Binder edits at the surface of a DUF1890 protein

The target was a DUF1890 domain-containing protein from Archaea.

Target sequence: MSNPDALLLMGCPEVPVQMSLVLYLSGALRDKGLKVFIAGNPAALNLARVADRKRCYLGRLIELERTIADIVEGRRSFGICFAFAHNDAGITYAATVRALLPEARFFVIIFGRNAEELAGTVDFDAEKIAERAVHNPLGLKKKIDEVLTWAV

Starting minibinder sequence: SNGSYILKVSVYDLDDDVREKEIEISSIDLTVEELIEIAKNEGALDPDFDLDMIDFDIDVPQEVGGEPERWVTIFYKDKDGNEKALTMRIRKQ

The two are predicted to dock like this:
């Protein structure tokens, strides 16, 4: 891939810490010069738009199923992916996209009350960041910062 | 009443320590700057907190059970350089 594009996969928007950390990561990746794409279901995309109306942090927003279809058809590719997951559905989407992007540097960011148990269900090749982060976002932010320093 | 909301102010550090306070406010539509001033005046946020300490801020509107809510997240460093998070959640009382 001649340009490293970054893909951020959002889960359901019901966990407030997710949106904050997705936008934080998006802004940080943009500051490093990456072209950022953010994929999610319609509710997650709408929340991102209203949360960051001035686009201080947002990348390009793409519906999740369209993102997958575009990768399958060879219309899009990404050199790095961060998949946010707080439930089994999030892990399943991460696995699907990992299989479609075998050359990408791939991170699964696992959060929520059951983050450690959920991390144990990841049976595909990915770098894992797991923190409960139900209310306190700093632990997960710190791990993201470490990745941004050493891997991006 | 329609004009009664709870502002929950939480300040976190990397040791997972938290300082929390709930404050009654009359409107969900206050600016982030106004919410910060309320938090400082009510003792929920260090009076030395300054807007130039902020590294990242986001204000996420939400709806829970048909009622509007807000979730503000601020990453900042205090005057000693310690990493902190400020969250301000507003819900109808």
């Amino acid at each position: 891939m001649s340009n490293p594009d970054a893909l951020l996969l959002m889960g359901c928007p019901e966990v407030p810490v997710q949106m904050s950390l997705v936008l934080y990561l998006s802004g940080a990746l943009r500051d490093k010069g990456l072209k950022v794409f953010i994929a999610g279901n319609p509710a997650a995309l709408n929340l991102a738009r209203v949360a960051d109306r001035k686009r201080c942090y947002l990348g390009r927003l793409i519906e999740l199923e369209r993102t997958i279809a575009d990768i399958v058809e060879g219309r899009r590719s990404f050199g790095i992916c961060f998949a946010f997951a707080h439930n089994d559905a999030g892990i399943t989407y991460a696995a699907t996209v990992r299989a479609l992007l075998p050359e990408a540097r791939f991170f699964v960011i696992i959060f929520g009350r059951n983050a450690e148990e959920l991390a144990g269900t990841v049976d595909f090749d990915a770098e894992k960041i797991a923190e409960r982060a139900v209310h306190n976002p700093l632990g997960l932010k710190k791990k993201i910062d470490e990745v941004l320093t050493w891997a991006v | 009443s329609n004009g009664s909301y709870i502002l929950k102010v939480s300040v976190y550090d990397l040791d997972d320590d938290v300082r929390e306070k709930e404050i009654e406010i009359s409107s969900i539509d206050l600016t982030v700057e106004e919410l910060i001033e309320i938090a400082k005046n009510e003792g929920a946020l260090d009076p030395d907190f300054d807007l130039d300490m902020i590294d990242f801020d986001i204000d996420v509107p939400q709806e829970v059970g048909g009622e509007p809510e807000r979730w503000v997240t601020i990453f900042y460093k205090d005057k000693d350089g310690n990493e902190k998070a400020l969250t301000m959640r507003i819900r109808k009382q």

Every structure and binding effect described here was predicted by computation, and none was measured.

The first trial was Phe75Glu, in the binder's fourth strand, where the phenylalanine lay against the target's Leu21, Tyr24, Pro137, Leu138 and Lys141. Predicted binding under this edit was severely impaired. The variant could not be placed on the target with any confidence. Most likely a charged carboxylate was a poor substitute for a ring among these largely nonpolar helical residues. The starting design remained the incumbent, our best design so far.

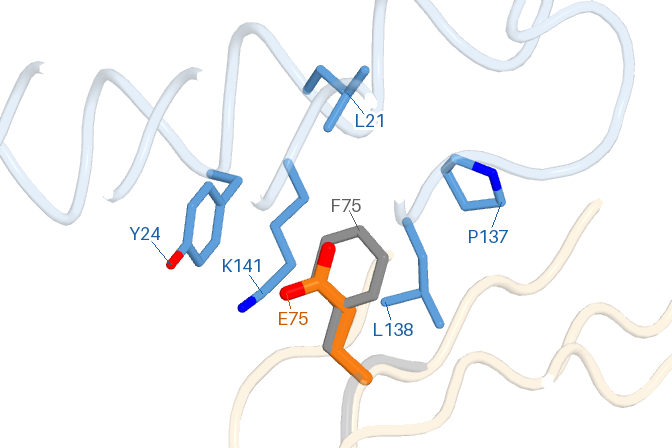
Phe75Glu laid onto the earlier design's pose, with the old side chain gray, the new one orange, and target Leu21, Tyr24, Pro137, Leu138 and Lys141 blue. Here and below, any dashes link polar atoms that lie close in one sampled model; the text counts only contacts that most of the models share.

Next came Asp55Glu, in the third strand, where the aspartate had no consistent contact with the target. In the prediction, this variant seemed to bind more strongly than the incumbent, and it took over. The glutamate only grazed target Tyr57, but elsewhere binder Asp13 gained a backbone hydrogen bond to target Asn136, and binder Val32 and Phe56 reached target Arg53 and Ser20, respectively. Perhaps the binder settled differently, since the local contact explained little.

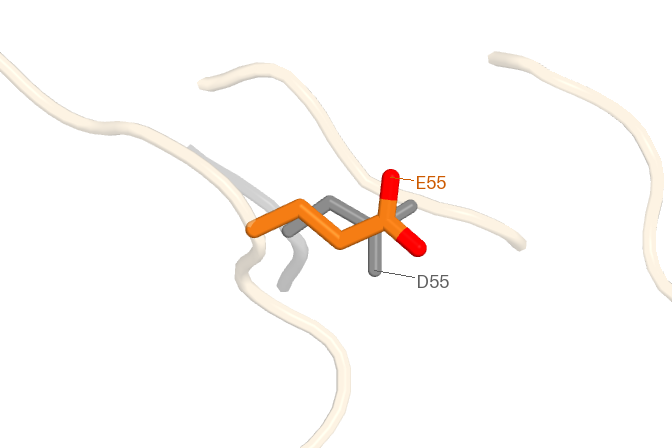
Asp55Glu, with no target residue near enough to draw.

Leu14Lys changed a binder loop residue that rested on the target's Leu138 and Lys142. It yielded a binder predicted to grip less firmly than the incumbent, and was dropped. The lysine merely brushed target Leu138, and binder Asp13 lost its hydrogen bond, although binder Tyr12 reached target Pro137. The edit probably gave up nonpolar packing while bringing a positive charge toward a target lysine.

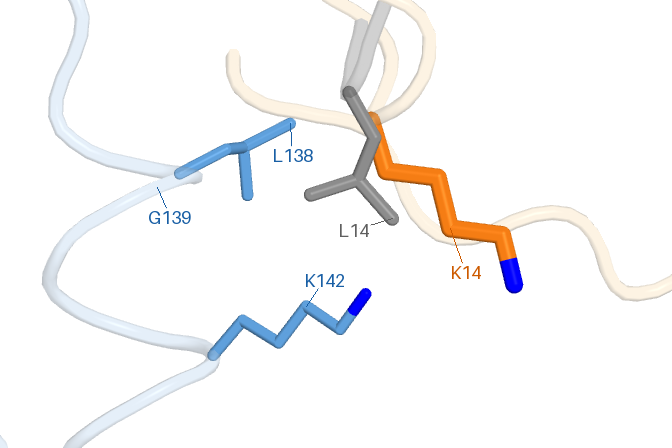
Leu14Lys beside target Leu138, Gly139 and Lys142.

Glu55Gln removed the charge from the binder glutamate that grazed target Tyr57. For this variant, the computed affinity held steady. Glutamine made the same light contact, which suggested that length mattered more than charge here, as both residues are one carbon longer than aspartate. The incumbent kept Glu55.

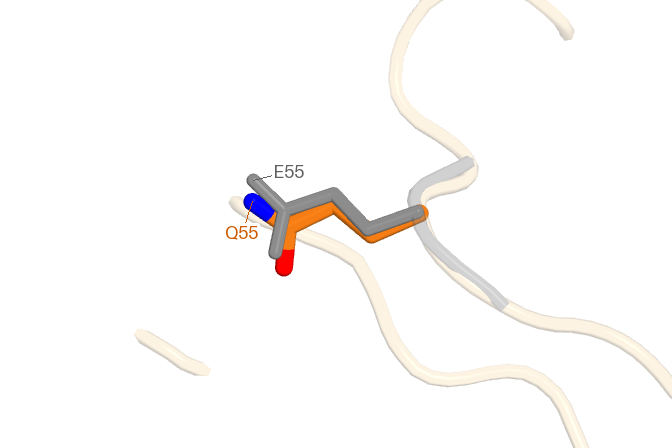
Glu55Gln, with no target residue within drawing distance.

Asp59Met lay farther along the third strand, where the aspartate's backbone was hydrogen bonded to that of target Ala51. Upon this edit, the complex was predicted to form about as readily. Methionine only skimmed target Val50 and Ala51, while binder Phe75 picked up target Leu138. A little packing may have offset the missing hydrogen bond. Asp59 stayed.

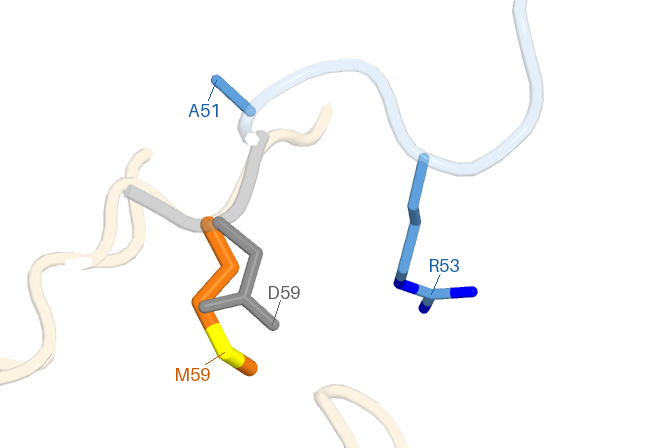
Asp59Met near target Ala51 and Arg53.

Ile28Leu altered a binder loop residue with no lasting target contact. Carrying it, the binder formed a modelled interaction that roughly matched the incumbent's. Leucine did not engage the target either, so exchanging these similar side chains presumably left the interface alone. The edit was not kept.

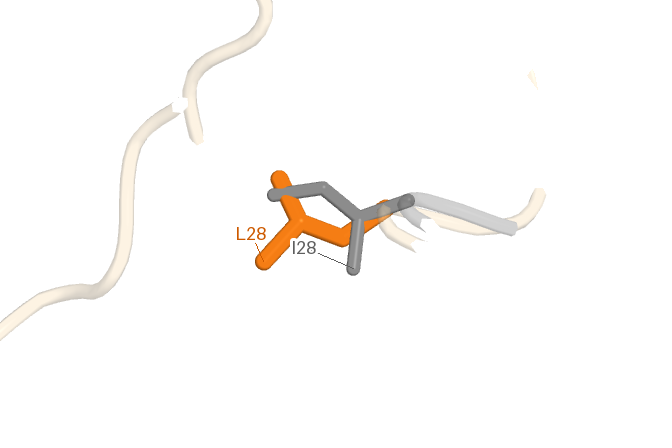
Ile28Leu, with no target residue close enough to show.

Phe56Leu replaced a third-strand ring that sat against the target's Ser20, Leu23, Tyr24 and Tyr57. Predicted binding was impaired, and Phe56 stayed. Leucine held three of those partners but lost target Ser20, which also lost its hydrogen bond with binder Thr73. Binder Phe75 now touched that serine, and binder Glu55 formed a salt bridge with target Lys141, but apparently neither made up for a smaller side chain filling the site less well.

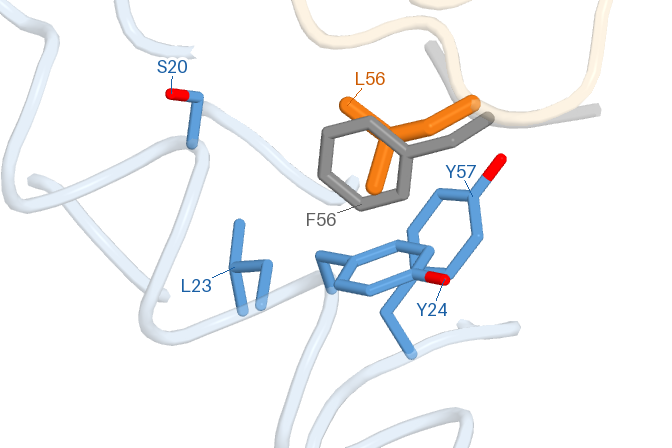
Phe56Leu among target Ser20, Leu23, Tyr24 and Tyr57.

Phe56Gln put an amide in place of the same ring, with its four target neighbours. This variant seemed, by computation, to bind far less strongly than the incumbent, and was set aside. Glutamine retained only target Tyr24. Target Arg53 lost its contacts with binder Val32 and Asp57 and faced the like charge of binder Arg70, while binder Ile58 parted from target Met19. A flexible polar group probably could not supply the broad nonpolar face this site favored.

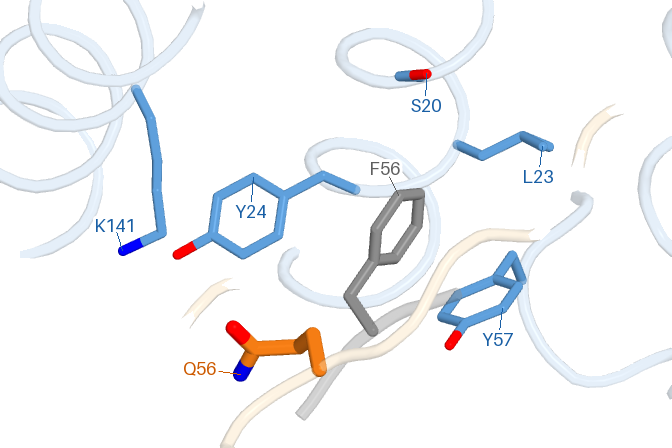
Phe56Gln with target Ser20, Leu23, Tyr24, Tyr57 and Lys141.

In the fourth strand, Trp71Ile replaced a tryptophan that leaned on target Pro16. The resulting binder was expected to grip far less firmly, so Trp71 stayed. Isoleucine still touched the proline, but the three contacts gained elsewhere with Asp55Glu all disappeared. Aromatic rings stack well on proline, and the wide indole may have held the whole binder at a favorable angle.

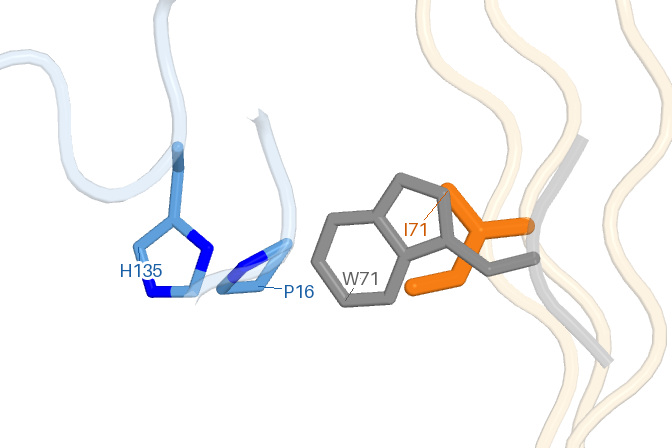
Trp71Ile beside target Pro16 and His135.

Phe56Trp enlarged the binder ring that met target Ser20, Leu23, Tyr24 and Tyr57. For this variant, predicted affinity declined steeply, and the incumbent stood. Tryptophan kept both tyrosines and reached target Gly27, but left the serine and leucine. Binder Asp57 lost its salt bridges, although binder Ile58 and Pro61 gained some packing. The indole was probably too bulky to sit where phenylalanine had, so aromatic character alone was not enough.

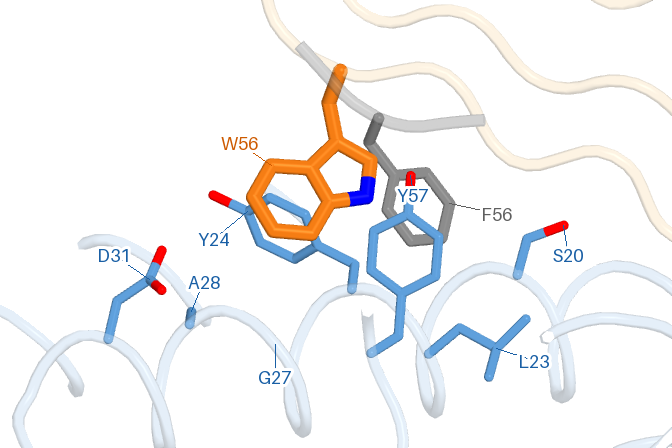
Phe56Trp with nearby target residues, including Ser20, Leu23, Tyr24, Gly27 and Tyr57.

Asp57Ala trimmed a third-strand aspartate that made salt bridges with the target's Arg53 and Lys54 and a backbone hydrogen bond to its Tyr57. Upon this edit, the complex was predicted to form more readily, and the variant became the incumbent. Alanine kept the backbone bond without the salt bridges. Binder Val60 and Gln62 gained target Val15, while binder Ile58 and Asp59 let go of target Ala51, and binder Val32 of target Arg53. Exposed salt bridges often contribute little, and a small side chain may have let the strand settle more comfortably.

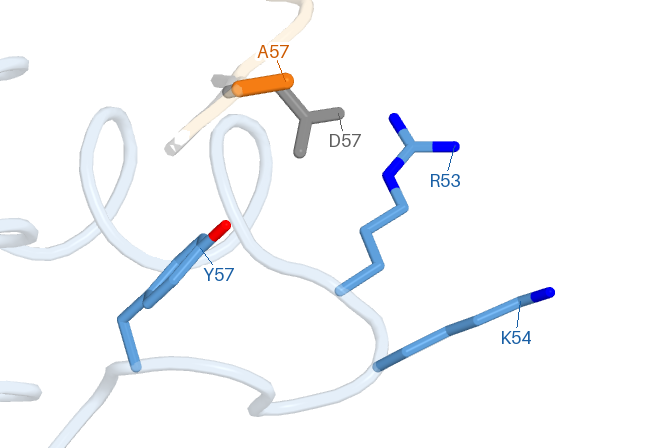
Asp57Ala next to target Arg53, Lys54 and Tyr57.

Ala57Thr then changed that alanine, whose only contact was the backbone bond to target Tyr57. Carrying threonine, the binder formed a much weaker modelled interaction than the incumbent, so Ala57 stayed. The bond survived, and binder Ile58 and Phe75 gained packing, but binder Phe56 came away from target Ser20. With alanine ahead of both aspartate and threonine, the likely preference was for smallness, and a branched side chain may have disturbed the neighbouring ring.

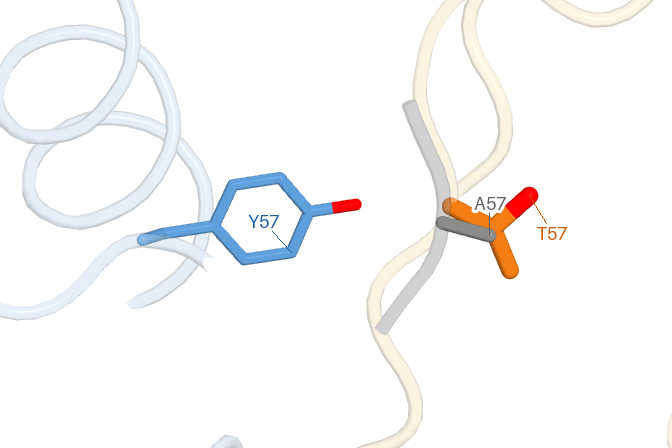
Ala57Thr beside target Tyr57.

Ile90Val shortened a fifth-strand residue that had no regular contact with the target. Predicted binding under this edit was preserved. Valine made no such contact either, so the missing methyl group probably mattered little to the interface. The incumbent was unchanged.

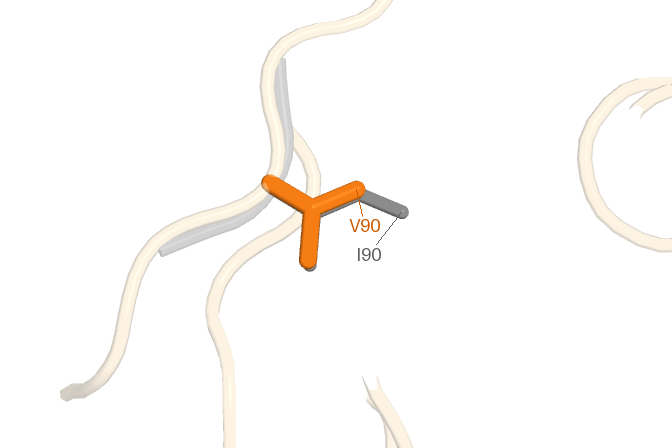
Ile90Val, with no target residue near enough to appear.

Phe56Leu came up again, now alongside binder Ala57, with the ring still against target Ser20, Leu23, Tyr24 and Tyr57. The variant seemed in the prediction to bind far less strongly than the incumbent, and was discarded. Leucine held only the tyrosines, and binder Ala57 and Thr73 both lost their hydrogen bonds to the target. New contacts from binder Glu55 and Trp71 did not compensate. The penalty was larger than before, perhaps because the strand relied more on the ring once the neighbouring salt bridges were gone.

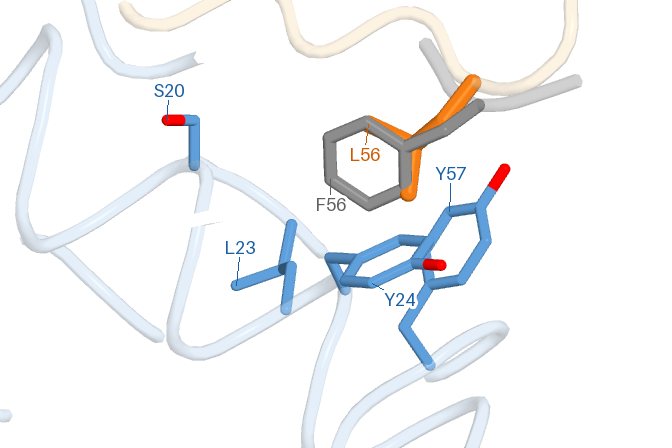
Phe56Leu with target Ser20, Leu23, Tyr24 and Tyr57.

Thr73Ile changed a fourth-strand threonine that both touched target Ser20 and hydrogen bonded to it. The edit yielded a binder predicted to grip more firmly, which became the incumbent. Isoleucine gave up the hydrogen bond, stayed against the serine and reached target Pro16. It shares threonine's strand-friendly branching, and its added nonpolar surface plausibly outweighed a bond that water could also supply.

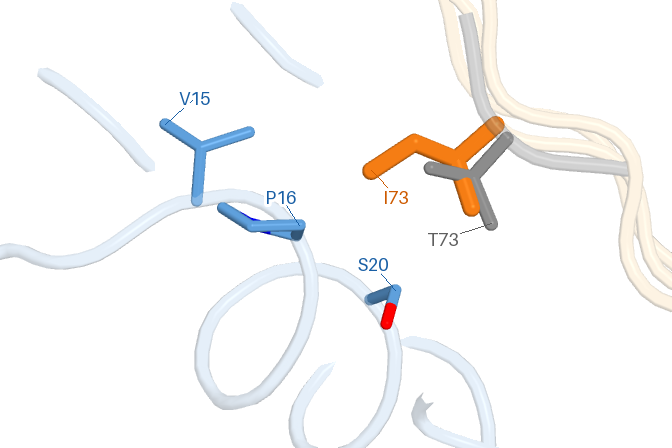
Thr73Ile near target Val15, Pro16 and Ser20.

In the first strand, Tyr12Leu replaced a tyrosine lying on the target's loop residues His135 and Asn136. Computed affinity held about steady, and Tyr12 stayed. Leucine met the same residues, although binder Ala85 lost touch with target Pro137. This position apparently needed neither the ring nor its hydroxyl.

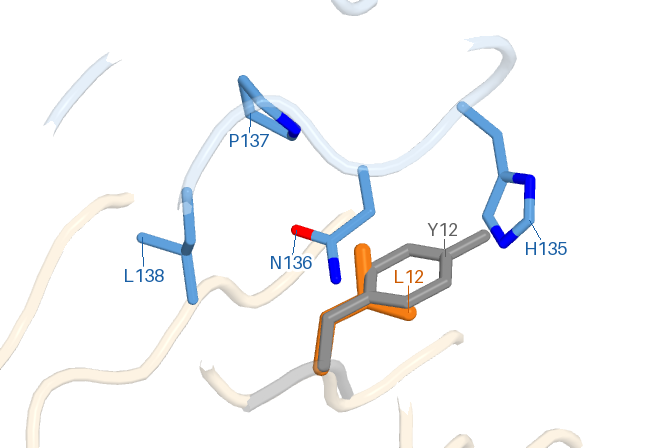
Tyr12Leu alongside target His135, Asn136, Pro137 and Leu138.

Glu83Lys reversed a fifth-strand charge that paired with target Lys141 but also sat near the negative target Asp145. Upon this edit, the complex was expected to form about as readily, and Glu83 was retained. The salt bridge gave way to a like-charge encounter with target Lys141. With both signs on this stretch of the target, either charge was probably a compromise.

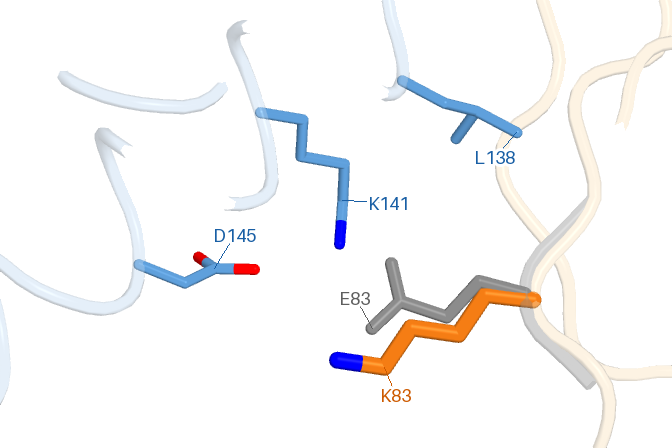
Glu83Lys near target Leu138, Lys141 and Asp145.

The best design overall therefore carried Asp55Glu, Asp57Ala and Thr73Ile, and its predicted binding was far better than that of the start.

Final sequence: SNGSYILKVSVYDLDDDVREKEIEISSIDLTVEELIEIAKNEGALDPDFDLDMIEFAIDVPQEVGGEPERWVIIFYKDKDGNEKALTMRIRKQ

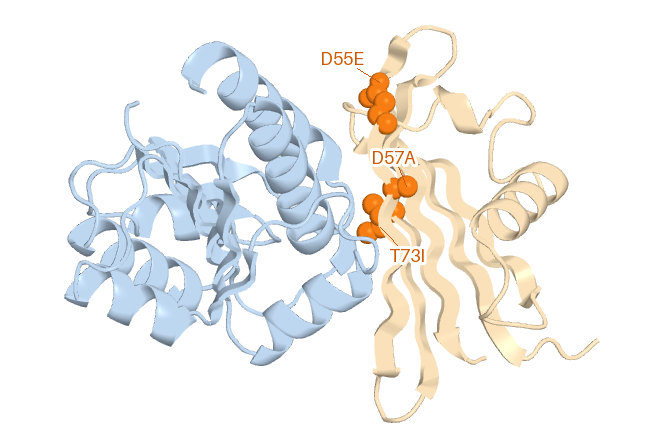
The whole final complex, with the target pale blue, the binder pale orange and the side chains that differ from the start as orange spheres.

So what did this target want from a binder? The predictions favored aromatic side chains on the third and fourth strands, laid against the target's helices: Phe56 by target Leu23 and Tyr24, Trp71 on target Pro16, and Phe75 by target Leu21, Tyr24 and Pro137. At binder position 56, phenylalanine beat smaller, larger and polar alternatives. Around these rings, the predictions favored nonpolar residues at binder positions 14 and 73, a small alanine at 57, and the length of glutamate or glutamine at 55. Binder Ile58, Val60 and Pro61 added packing, though no edit tested them.

Binder positions 12, 28, 59, 83 and 90 each tolerated the one substitution tried, and the salt bridges that were edited away proved dispensable. What the predictions argued against was putting charge at binder positions 14 or 75, placing a branched residue such as threonine at 57, or giving up the fit of any of the three central rings.